Researcher: The target is the SipL SPOCS domain-containing protein from Bacillota: MLRNFVDIIGIADASSFPTLLPTNPNTEYIVEEKLTIPQEKPDVEQINTVLIEAKVTDSRVIPTPVGLKIVVDGELKQKIIYTANVPEQSVHSVLYVEPFCTFIEVPLKLPAGTNTLQLLQTLGITLNDVLVGKPNVLIEDVTVSLLDPRTIEKCTVLFIWATLNSALSSVLG

The starting minibinder is: QKTPEEYTKEERQAVLDYLESLTDPTIWELGDAMEKIFNYFGAGEDVNKYFKKLAALKKKAAKLEKKANQ

Modeller: All structures and binding effects here are computed, and however plausible, none is measured.

Researcher: In the binder's second helix, W28 rests against the target's L51, K77, Q78 and K79. What does W28M do?

Modeller: It is predicted to be tolerated. Methionine keeps L51 and K77, trading Q78 and K79 for E53, so the ring seems dispensable. The starting design remains the template.

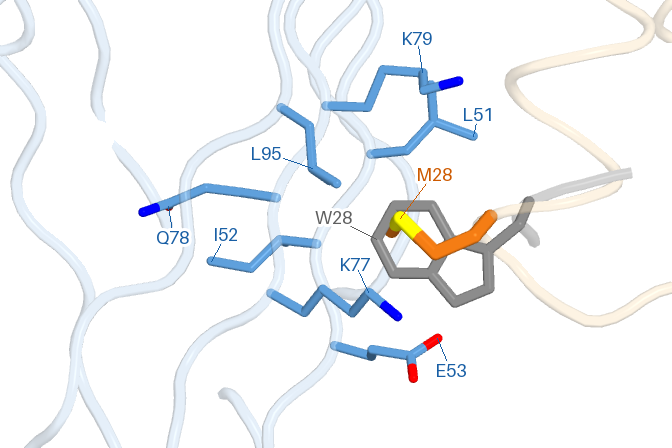
W28M, with the old side chain gray, the new one orange and target residues, including L51 and K77, blue. In every panel, a dashed line is a polar contact in that particular model; the text counts only contacts that most of the models share.

Researcher: And W28M/A43Q/A56P? Neither alanine has a steady target contact.

Modeller: The modelled interaction gets stronger, and this becomes the template. Q43, in a loop, hydrogen-bonds to the target's T83 and lies against V91, while P56 makes no lasting contact. Since W28M alone is neutral, Q43's added reach is a plausible cause, though it isn't isolated.

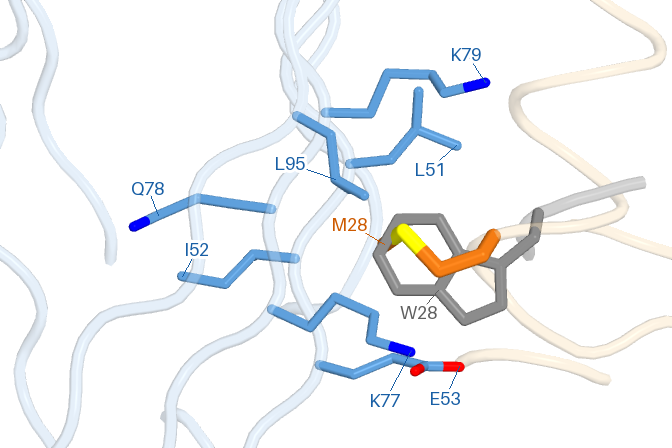
W28M near target L51, I52, E53, K77 and Q78.

Researcher: K58, in the third helix, forms a salt bridge with target D7 and touches I9. What about K58R?

Modeller: Predicted affinity is essentially unchanged. Arginine, also long and positive, keeps both contacts. The template retains lysine.

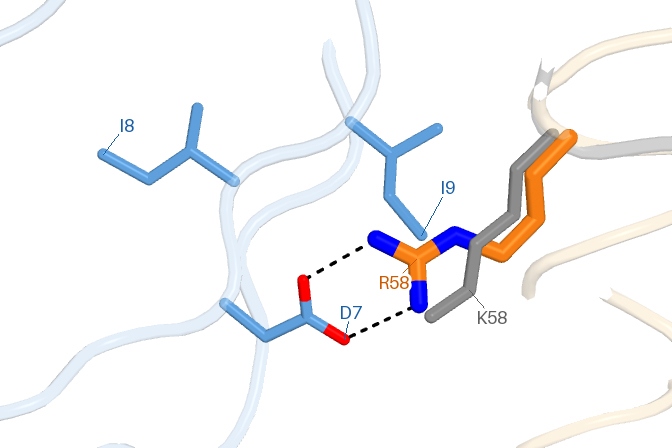
K58R beside target D7 and I9.

Researcher: F38, in the second helix, sits against the target's N48, I81 and V91. How does F38W fare?

Modeller: It is predicted to be advantageous and joins the template. Tryptophan meets the same residues, and binder Q43 gains a hydrogen bond to N48. The larger ring probably covers this mostly nonpolar patch better.

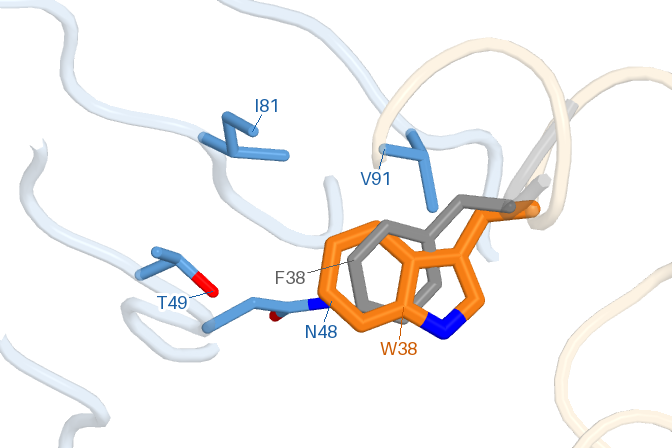
F38W with target N48, I81 and V91.

Researcher: What about T23K/A62L? Loop residue T23 has no steady contact, and A62, in the third helix, grazes target I11, D13 and S16.

Modeller: Predicted affinity increases, and both are carried forward. L62 settles against target G10, where the absent side chain may leave room for leucine. K23 stays off the interface, but its share is unknown. Binder E35 and E65 gain hydrogen bonds to the target backbone, while K58 loses its salt bridge.

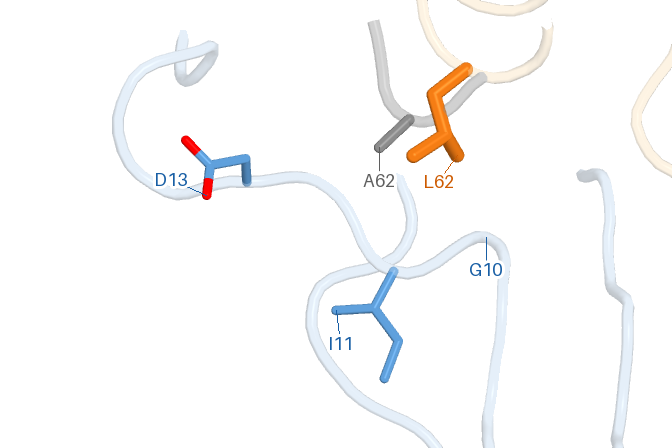
A62L near target G10, I11 and D13.

Researcher: A33I/W38Y changes a helix position without steady contact and the tryptophan on target N48, I81 and V91. What happens?

Modeller: The modelled interaction gets weaker, so the template stands. Y38 keeps those partners, but binder L30 loses target I9 and L51. A smaller ring may fill the patch less well, or I33 may disturb the helix.

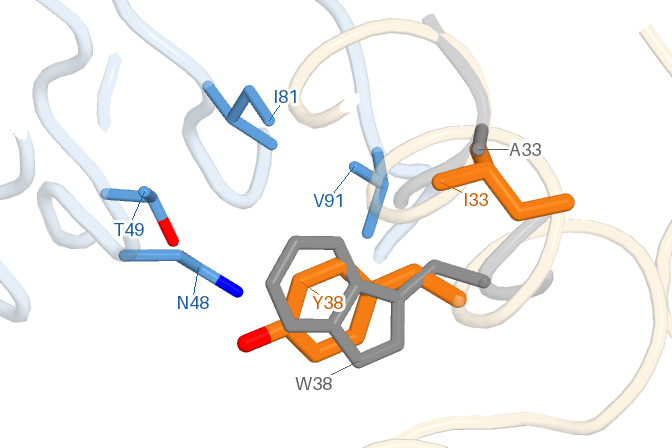
W38Y and A33I, with target N48, I81 and V91.

Researcher: E65, in the third helix, lies against target E53 and hydrogen-bonds to the backbone of A54. What does E65Y do?

Modeller: It is predicted to be severely damaging and is dropped. No reliable binding arrangement emerges. The contacts don't explain this, since removing a negative charge beside E53 might be expected to help.

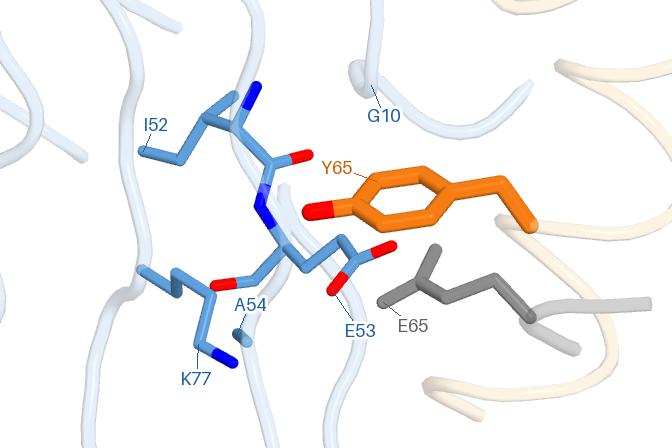
E65Y laid onto the template's pose, near target E53 and A54.

Researcher: And Q1F/M34Y/K58W? Q1 hydrogen-bonds to target H92 and the V91 backbone, M34 touches I9 and T49, and K58 touches I9.

Modeller: Predicted affinity decreases sharply, and the template stays. The binder docks differently: F1 has no steady partner, Y34 meets target F5 and T49, and W58 meets L2, F5, N48 and V91. The rings may be too bulky around I9, though no single replacement can be blamed.

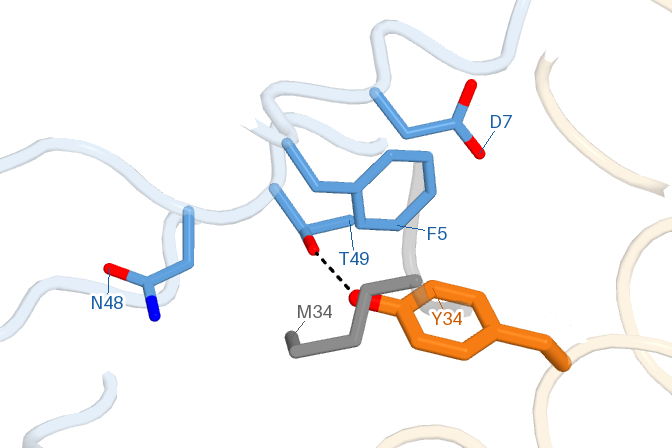
M34Y near target F5 and T49, with the template laid onto the mutant's pose.

Researcher: What of M28S/K58G/L62H? M28 spans target L51, I52, E53, K77 and Q78, K58 touches I9, and L62 touches G10.

Modeller: This mutant is predicted to be damaging and isn't kept. The binder shifts, S28 hydrogen-bonds to target K79 and touches L95, and neither G58 nor H62 holds a contact. Lost nonpolar packing is a likely cause, and glycine may also loosen the helix.

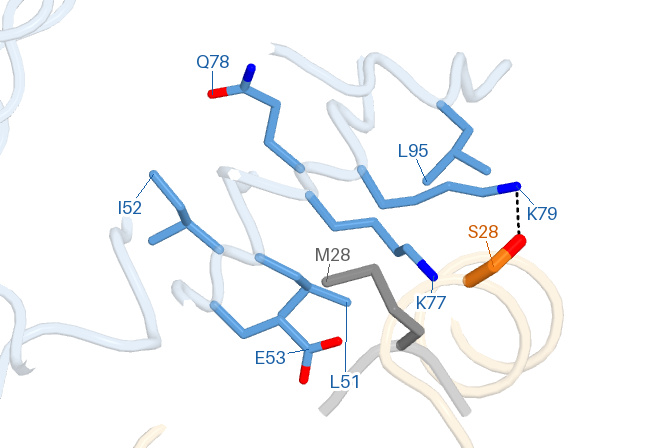
M28S among target L51, K77, K79 and L95.

Researcher: G31, in the second helix, only brushes target L51, K79 and I81. Q43 hydrogen-bonds to N48, T83 and the Q89 backbone, and touches V91. How does G31F/Q43Y do?

Modeller: The modelled interaction gets much weaker, with no dependable pose, so the template holds. Phenylalanine may not fit where the helix passes so near the target, and tyrosine may disrupt glutamine's hydrogen bonds.

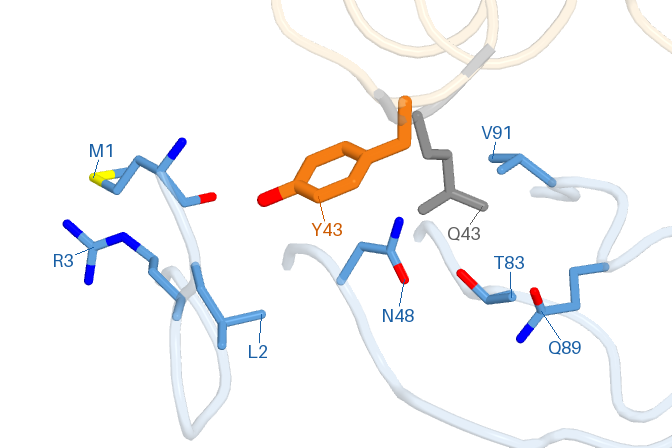
Q43Y laid onto the template's pose, near target N48, T83, Q89 and V91.

Researcher: And G31S/N39L/K66Q? Besides that glycine, it changes N39, which grazes target V91, and K66, which rests on S16.

Modeller: Predicted affinity falls steeply, and the mutant is set aside without a convincing pose. Both mutants that replace G31 fare badly, suggesting little room there, but each carries other replacements.

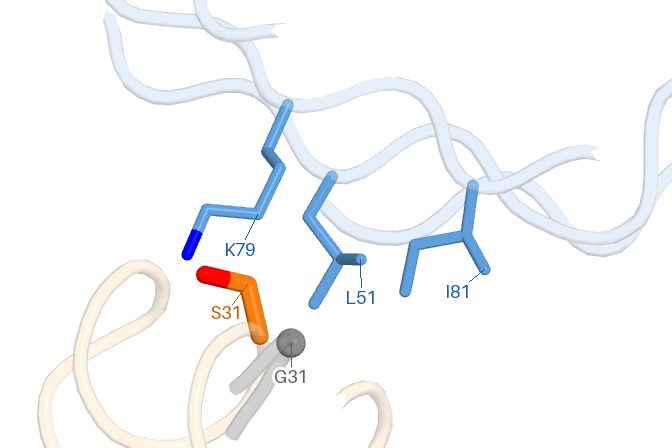
G31S near target L51, K79 and I81.

Researcher: K36 is in the second helix, with no steady target contact. What about K36L?

Modeller: It is predicted to be tolerated, without displacing the template. Leucine doesn't engage the target either, which probably explains the small effect.

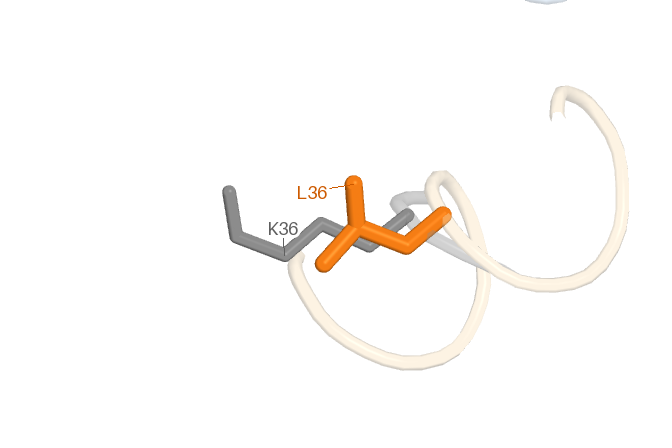
K36L, with no target residue close enough to draw.

Researcher: What does D32V/E35G/K58Q do? D32 forms a salt bridge with target K79, E35 hydrogen-bonds to the side chain and backbone of S93, and K58 touches I9.

Modeller: It is predicted to be highly damaging, with no trustworthy pose, and is discarded. Valine and glycine cannot make those side-chain bonds and suit helices poorly, so the second helix probably loses its polar anchors. Q58 may contribute too.

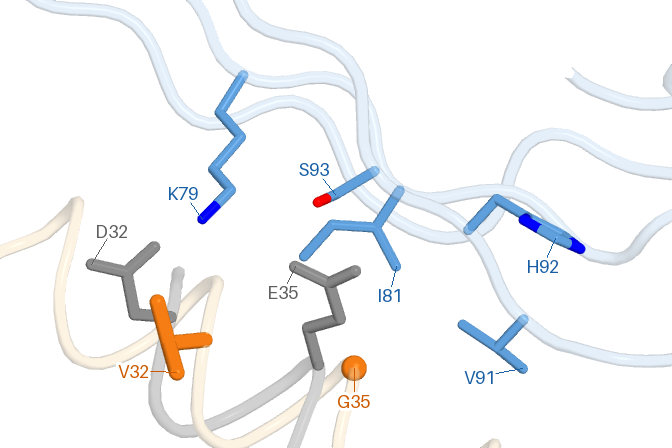
E35G and D32V, with target K79 and S93.

Researcher: L19, in the first helix, has no lasting target contact. And L19M?

Modeller: The modelled interaction is about the same, and the template keeps leucine. Methionine is similarly hydrophobic and also stays off the interface.

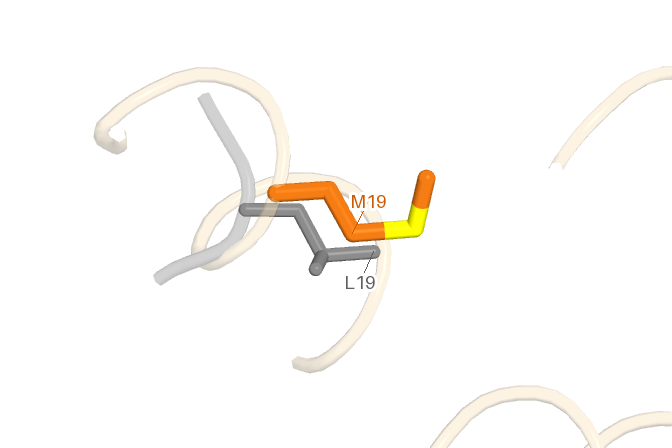
L19M, with no target residue near enough to show.

Researcher: How about Q1G/D24E/E65Y? Q1 bonds to target V91 and H92, loop residue D24 has no steady partner, and E65 contacts E53 and the A54 backbone.

Modeller: Predicted affinity increases, making this the template. The G1 backbone hydrogen-bonds to target E88, E24 stays unengaged, and Y65 keeps glutamate's contacts without its negative charge. Yet E65Y alone is predicted to be severely damaging, so its effect seems to depend on the accompanying replacements, in a way the contacts don't explain.

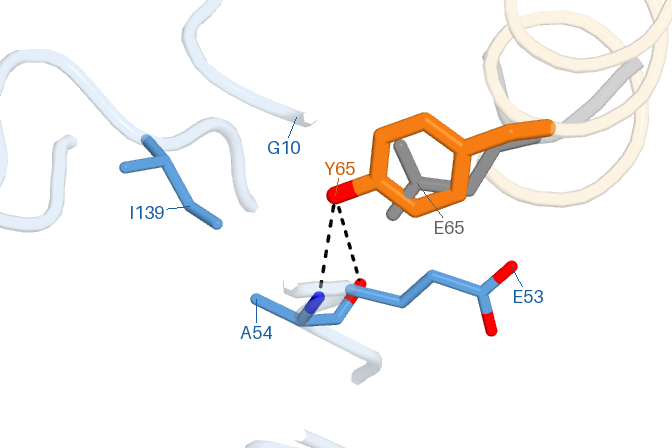
E65Y beside target E53 and A54.

Researcher: Which design is best overall, and what does this target want?

Modeller: That last mutant, predicted to bind far better than the start: GKTPEEYTKEERQAVLDYLESLKEPTIMELGDAMEKIWNYFGQGEDVNKYFKKLAPLKKKALKLYKKANQ

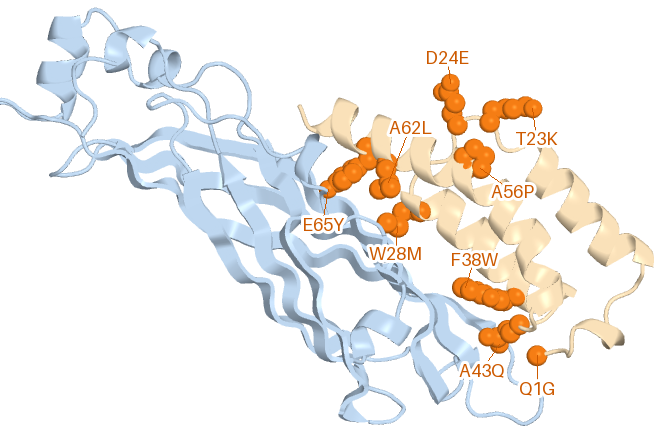
The final complex, with the target pale blue, the binder pale orange and side chains that differ from the start as orange spheres.

Modeller: The predictions favor a second helix laid across the target's strands. It carries nonpolar residues at 27 and 28 against target L51, with methionine sufficient at 28, another methionine at 34 against I9 and T49, and tryptophan at 38 over I81 and V91. Polar binder residues complete the fit: D32 with target K79, E35 with S93, N39 with the V91 backbone, and Q43 with N48 and T83.

In the third helix, they favor lysine or arginine at 58 near target I9 and leucine at 62. Tyrosine at 65 is favored only alongside Q1G/D24E. On the evidence of combined replacements, they disfavor enlarging G31, putting bulky rings at 34 and 58, shrinking 28 and 58, or removing the acids at 32 and 35.